Mutations in a nanobody directed at bacterial ribosomal protein bS20

Target, small ribosomal subunit protein bS20: MPNIQSAKKRLRQSLVRRGRNRSAKSTIKTAIKRLQASVQAKEFDAARAQLTSLSKLLDQTASKGIIHSNKASRTKSRLSHFVKKAAAA

Starting binder, a nanobody (VHH) of 122 residues: DVQLVESGGGSVQAGGSLRLSCAASGRTFFIYIMAWFRQAPGKEREFVVAIEVDGGDTSYADSVKGRFTISVDNAKDTVYLQMNSLKPEDTAVYYCAADLFGDLDDDDYDYWGLGTQVTVSS

The two are predicted to dock like this:
């Protein structure tokens, strides 16, 4: 059975993991906003470069178990279509 | 940015029904989660329900399960909350919230509406 010291260790590890997960998701949100800004400014070469970097970030975040791989794949697909559609207009 | 506008609030007798709407506008393409929260006078704001806009997965607070139903109309970027069998304790200001790239278990939402009052009389 876990003792008091084991319970304190698990609580500390849970708080650290929560902070890491929140920071990783915030980094992704910031990258999405930057991509949207580049698309709005019609800077499509920058937007495509940002899409490549963001796709790598999504895959890395999924490999760490912070987000599900299906969420990473769905987000990459939506971002790619968003950039492609905006560039065709 | 995203603007959220709630509507459909009002006064109703206990046992009655109301349907709330939340229309999202602006840069809505990457909203993954839409949710309803409520705040009664003198109490902390509390979670009511959330929905993943793509997959339809939902999470309800225990106090509203079976009485409230959330739905989304992606063509109109609008989420609805059907509230049935209303009780006086459901009286609160109801807030719409939206999360960029979030999950159902997240408690930090990026965008918030101004709220709509729901009053349930006994």
């Amino acid at each position: 059975m876990p003792n008091i010291q084991s319970a304190k260790k698990r609580l500390r590890q849970s708080l650290v993991r929560r902070g890491r997960n929140r920071s990783a998701k915030s980094t992704i949100k910031t990258a999405i906003k930057r991509l949207q800004a580049s698309v709005q400014a019609k800077e499509f070469d920058a937007a495509r470069a940002q899409l490549t970097s963001l796709s790598k970030l999504l895959d890395q975040t999924a490999s760490k178990g912070i987000i599900h791989s299906n969420k990473a794949s769905r987000t990459k697909s939506r971002l790619s279509h968003f950039v492609k559609k905006a560039a065709a207009a | 940015d995203v603007q959220l506008v709630e509507s459909g609030g009002g006064s109703v007798q206990a046992g009655g029904s109301l349907r709330l709407s939340c229309a999202a506008s602006g840069r809505t393409f990457f909203i993954y989660i839409m949710a309803w929260f409520r705040q009664a006078p003198g109490k902390e704001r509390e979670f009511v329900v959330a929905i993943e806009v793509d997959g339809g997965d939902t999470s309800y607070a225990d106090s509203v399960k079976g009485r409230f139903t959330i739905s989304v109309d992606n063509a109109k970027d609008t989420v609805y909350l059907q509230m049935n069998s209303l009780k006086p304790e459901d009286t609160a200001v109801y807030y719409c919230a939206a999360d960029l790239f979030g999950d159902l278990d997240d408690d930090d939402y990026d965008y918030w509406g101004l709220g709509t009052q729901v009053t349930v009389s006994s």

The site was mostly helical. It combined basic target residues (R22, K25, K29, K33, K71, R74, R78) with nonpolar ones (I28, I32, L58, L79, F82 and the loop residue I67) and polar ones such as Q36, Q40 and T75. Positions are numbered sequentially along each chain, not by an antibody scheme. All structures and changes in binding were computed, and none was checked by experiment. Every mutation was made in the binder, on the running best, which at first was the starting sequence.

Variant 1. R27M replaced a CDR1 arginine that hydrogen-bonded to target Q40. With this mutation, the binder was predicted to bind about equally well, and the running best was unchanged. M27 found no steady partner, the pose shifted, and binder F29 and F30 lost some packing. The bond to Q40 was apparently dispensable.

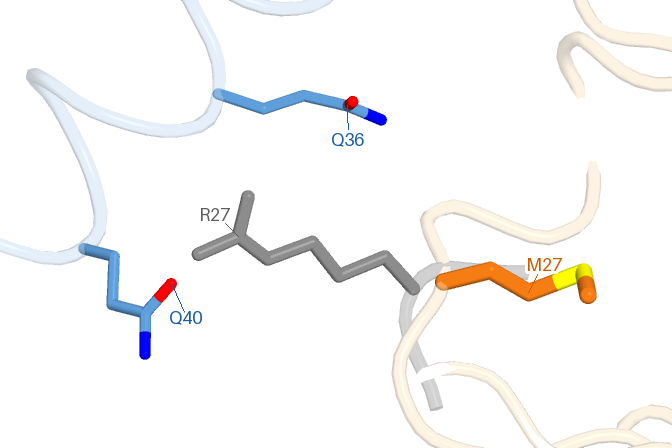
R27M is shown near Q36 and Q40, with the old side chain gray, the new one orange and target residues blue. The close-ups each come from a single predicted structure, whose polar contacts are dashed; only those that persist from model to model count as bonds in the text.

Variant 2. F30D/D103T changed a CDR1 ring that packed against target I32, Q36, L79 and F82, and a CDR3 aspartate that formed salt bridges with target K25 and K71. For this variant, predicted affinity fell sharply. The binder could not be placed reliably. Putting a charge on a nonpolar patch and removing salt bridges could each have hurt, but their effects were not separable.

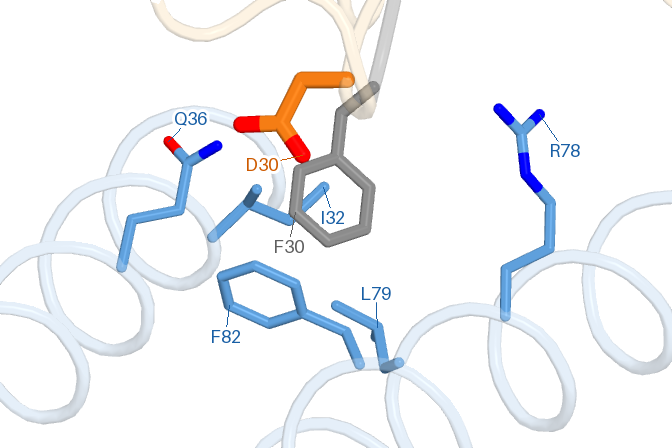
F30D is overlaid on the earlier pose, near target I32, Q36, R78, L79 and F82.

Variant 3. R27T/D107E replaced the arginine bonded to target Q40 and a CDR3 aspartate paired with target R22. The variant was expected to bind more tightly and became the running best. Neither new side chain held a steady contact. Nearby, binder F29 moved its packing from target F82 to Q36, and binder Y32 switched its hydrogen bond from target T75 to R74. These exchanges did not clearly explain the gain, and neither mutation could be credited alone.

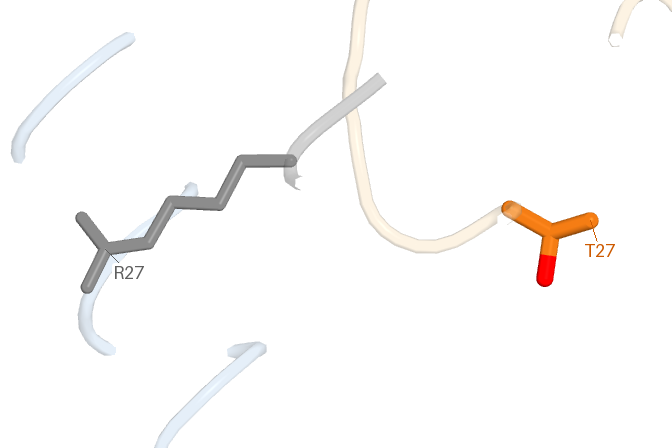
R27T is shown with the old binder overlaid on the new pose and no target residue near enough to draw.

Variant 4. D103W replaced the aspartate that bridged target K25 and K71. With tryptophan there, modelled binding was about as good, and the mutation was not kept. W103 lay against target K25, I66 and I67, while binder D99 picked up a salt bridge to K25. The new packing and the substitute ion pair may have offset the lost bridges.

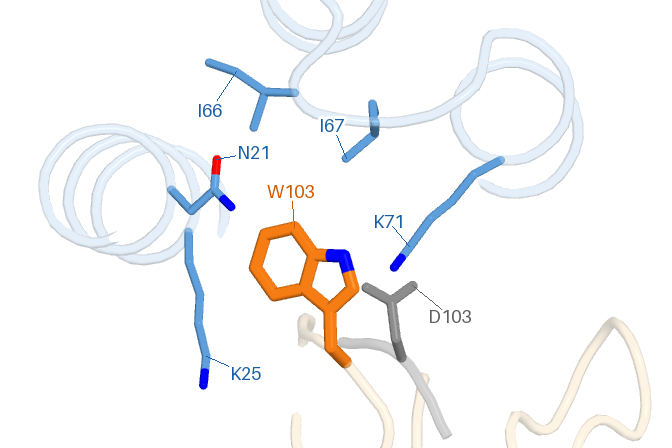
D103W is shown among target N21, K25, I66, I67 and K71.

Variant 5. Y32K/F101L changed two aromatics. In CDR1, Y32 rested on target K71 and R78 and hydrogen-bonded to R74; in CDR3, F101 sat among target K25, I28, K29, I32, L58, I67, K71 and T75. Computed affinity dropped steeply, and no dependable pose emerged. Lysine probably met repulsion from the basic surface, and leucine may have underfilled the pocket, though neither was tested alone.

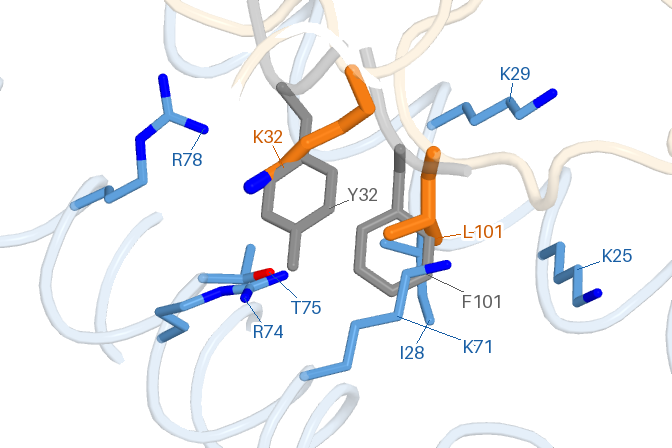
Y32K/F101L is shown with target K25, I28, K29, K71, R74, T75 and R78.

Variant 6. D99G removed a CDR3 side chain that formed a salt bridge with target K29. The variant was predicted to bind less tightly than the running best, and its position on the target was uncertain. Glycine gave up the charge and may also have loosened the loop that carried binder F101.

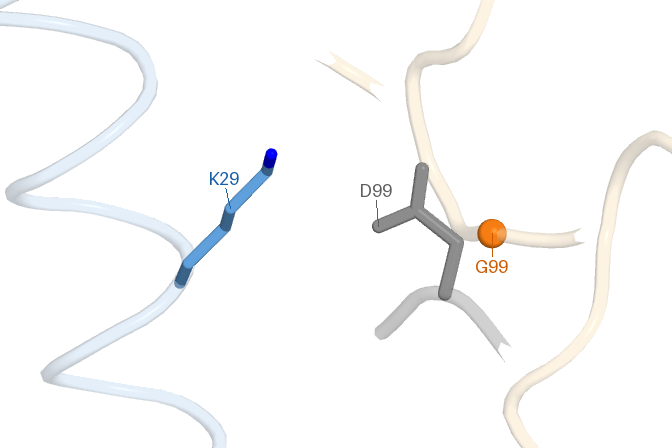
D99G is shown beside target K29.

Variant 7. F101H altered the ring seated in the pocket around target I28, I32, L58 and I67. With this mutation, the model predicted weaker binding. H101 still touched target I28, I32, K71 and T75, but no longer K25, K29, L58 or I67. A smaller, more polar ring probably suited this hydrophobic pocket less well.

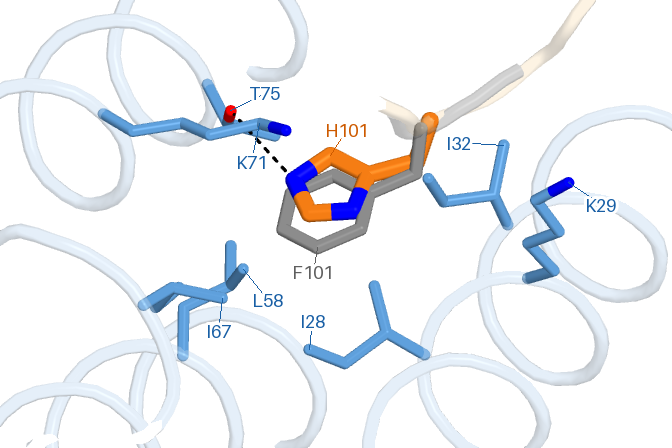
F101H is shown among target I28, K29, I32, L58, I67, K71 and T75.

Variant 8. T27Q replaced a threonine that had no lasting contact with the target. Predicted affinity rose, and the variant became the running best, carrying Q27 and E107. Q27 packed against target Q36, and binder F29 left Q36 for R78 and F82, regaining a backbone hydrogen bond to R78. Glutamine's reach and polar tip may have helped CDR1 settle into this arrangement.

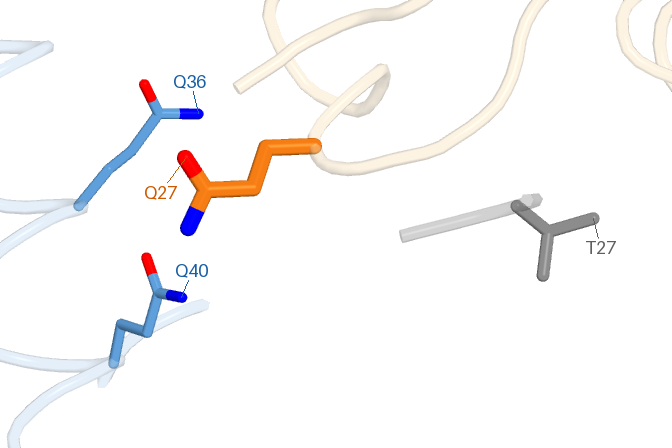
T27Q is shown near target Q36 and Q40, with the old binder overlaid on the new pose.

Variant 9. Y32M replaced the tyrosine, which now lay against target K71, R74 and R78 and hydrogen-bonded to T75. The variant was expected to bind far less tightly than the running best. M32 held no stable contact, the pose moved, and binder Q27 and F29 lost contacts too. A flexible chain apparently could not replace a flat ring among these long basic side chains.

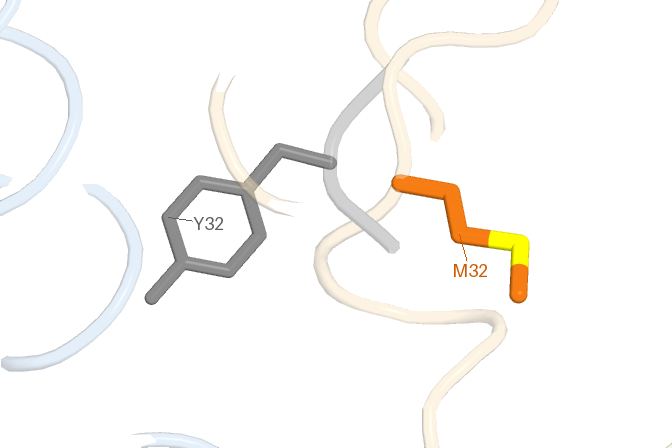
Y32M is shown with the old binder overlaid on the new pose and no target residue within drawing range.

Variant 10. Y32S shortened the same tyrosine, which spanned target K71, R74, T75 and R78. With serine there, computed binding was much weaker. S32 made no consistent contact, binder L100 lost target I32, and binder F101 lost its backbone bond to target K71. A hydroxyl so close to the backbone probably could not reach the target.

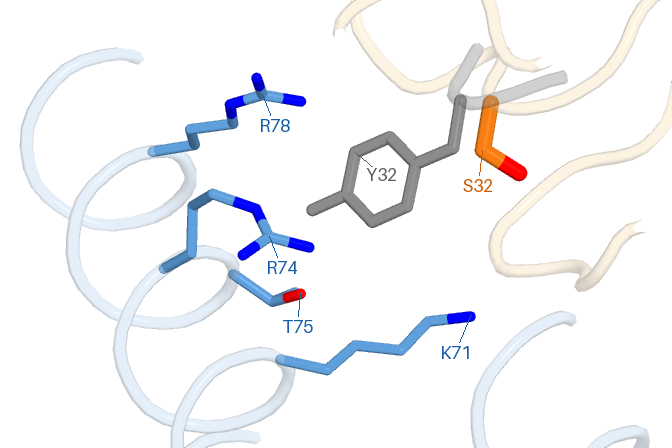
Y32S is shown with target K71, R74, T75 and R78.

Variant 11. D110F replaced a CDR3 aspartate that packed against target K29 and formed salt bridges with K29 and K33. Modelled affinity fell a long way. F110 rested only on K33. Binder D1 and Y111 gained bonds to that lysine, but binder F30 and Y32 lost contacts. The ring could not pair with the two positive charges, which likely contributed.

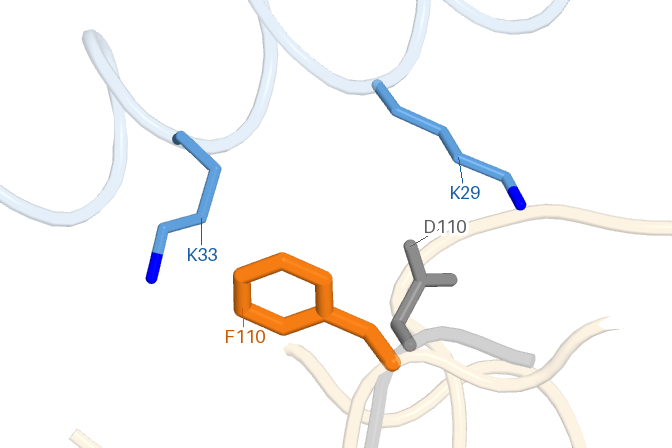
D110F is shown beside target K29 and K33.

Variant 12. D110E lengthened the aspartate that paired with target K29 and K33 by one methylene. The variant was predicted to bind much less tightly. E110 bridged only to K33, and binder F30 and Y32 lost the same contacts as with D110F. Charge alone seemed insufficient, and aspartate's length probably let it engage both lysines.

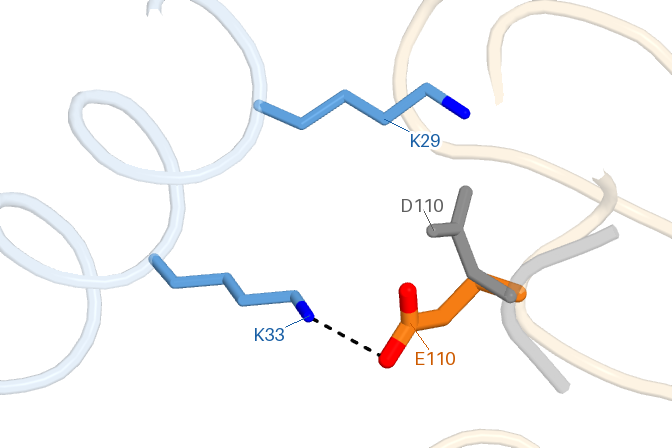
D110E is shown next to target K29 and K33.

Variant 13. Y32F removed just the hydroxyl from the tyrosine bonded to target T75. With this mutation, the binder was expected to bind far worse. F32 packed against target K71, T75 and R78, but the hydrogen bond was gone, as was binder F101's backbone bond to K71. Taken with Y32M and Y32S, this suggested that the position needed both the ring and its hydroxyl.

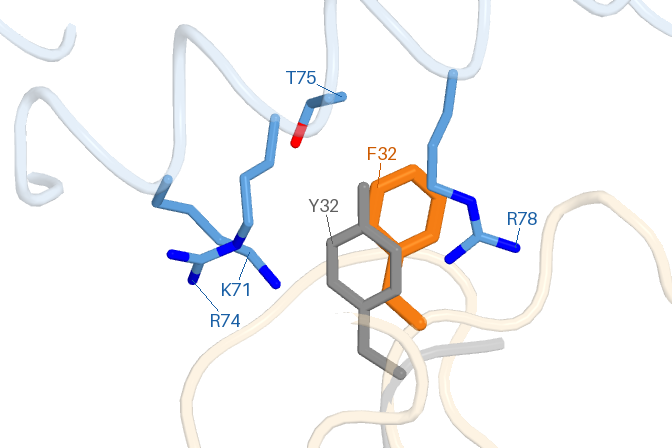
Y32F is shown among target K71, R74, T75 and R78.

Variant 14. F30Y added a hydroxyl to the ring that contacted target I32, Q36, R78, L79 and F82. Predicted affinity declined greatly. Y30 kept I32, Q36 and L79 but lost R78 and F82, and binder Y32 came away from target R74 and R78. The largely nonpolar patch may have lacked room for a polar tip.

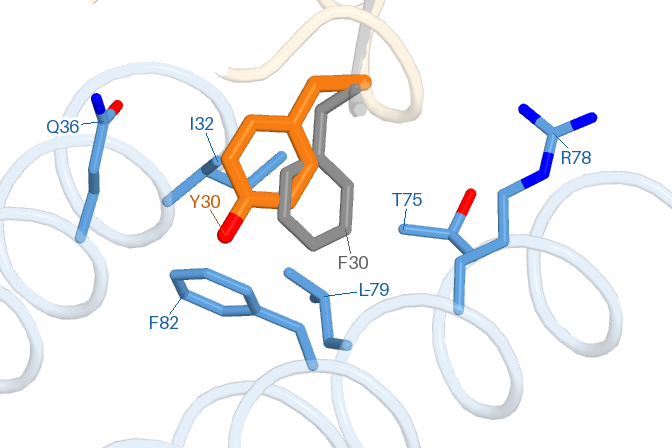
F30Y is shown with target I32, Q36, T75, R78, L79 and F82.

Variant 15. D103N put a neutral amide in place of the carboxylate between target K25 and K71. The variant was computed to bind far less tightly, and no trustworthy pose was found. Since D103W had been tolerated, the charge was not indispensable. Asparagine probably lost the salt bridges without offering tryptophan's broad packing surface.

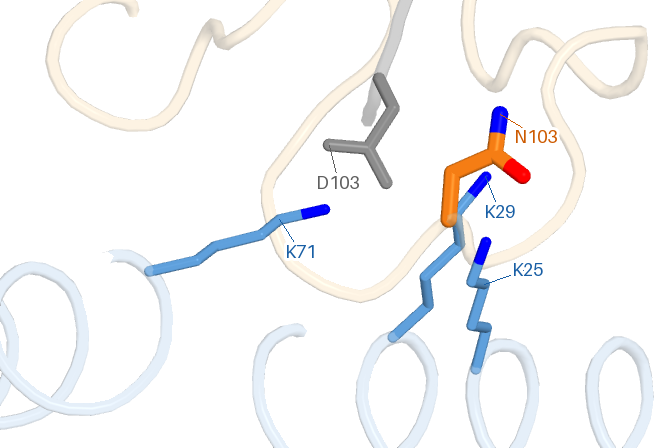
D103N is overlaid on the earlier pose, near target K25, K29 and K71.

Variant 16. F29M replaced a CDR1 ring that packed against target R78 and F82, at a position whose backbone hydrogen-bonded to R78. With this mutation, predicted binding improved, and the variant became the running best. M29 kept all these contacts, while binder F30 lost target Q36 and binder Y32 lost target R74. The contacts did not account for the gain, though a flexible side chain may have fitted more easily.

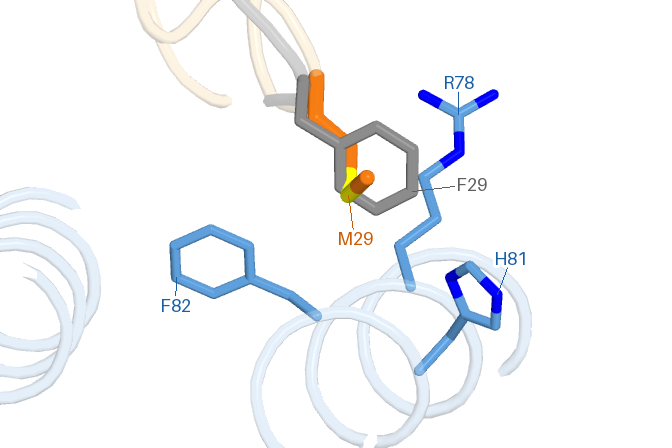
F29M is shown beside target R78, H81 and F82.

Variant 17. F101D replaced the ring that packed against target I28, I32, L58, I67, K71 and T75, where the binder's backbone also bonded to K71. Modelled affinity fell heavily. The binder adopted another pose, in which D101 only grazed target R22 and K25. Burying a carboxylate in the hydrophobic pocket was probably too costly, even on so basic a target.

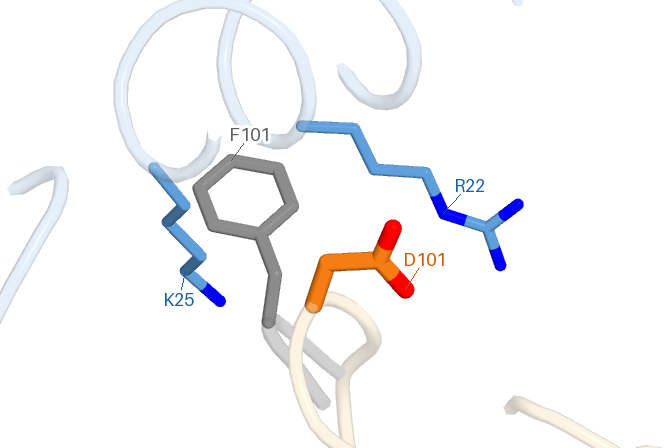
F101D is shown near target R22 and K25, with the old binder overlaid on the new pose.

The best design overall was variant 16, which differed from the start by R27Q/F29M/D107E. It was predicted to bind far better than the starting nanobody, and its interface was modelled with confidence.

Final sequence: DVQLVESGGGSVQAGGSLRLSCAASGQTMFIYIMAWFRQAPGKEREFVVAIEVDGGDTSYADSVKGRFTISVDNAKDTVYLQMNSLKPEDTAVYYCAADLFGDLDDEDYDYWGLGTQVTVSS

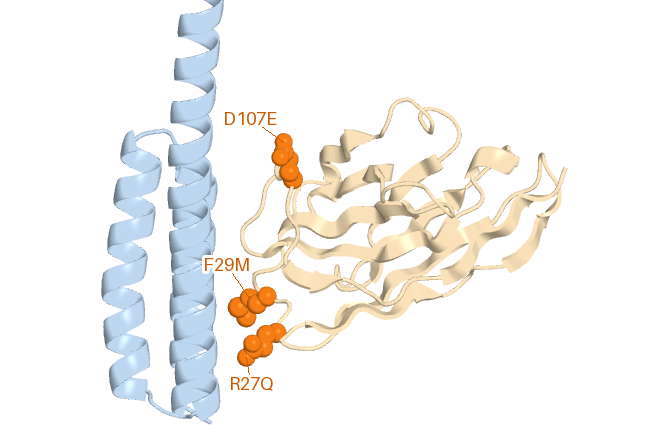
The final complex is shown with the target pale blue, the binder pale orange and the side chains that differ from the start as orange spheres.

The predictions favored a binder with an aromatic core and acidic surroundings. The core was binder F101 in the pocket of target I28, I32, L58 and I67; binder F30 against target I32, L79 and F82; and binder Y32, with its ring on target K71 and R78 and its hydroxyl bonded to T75. Beside it, methionine was preferred to phenylalanine at binder position 29, and glutamine to threonine at 27, although Q27 held no steady contact in the final model.

Around the core, the predictions favored binder D99, D103 and D110 facing target K25, K29, K33 and K71, with tryptophan a comparable option at 103. Binder D54 and D108 also paired with target arginines but were never varied. The changes to avoid, on these predictions, were polar or charged groups at 30 and 101, replacing the tyrosine at 32, and removing an acid without a compensating contact. Even the conservative mutations Y32F, F30Y, D110E and D103N carried large predicted costs.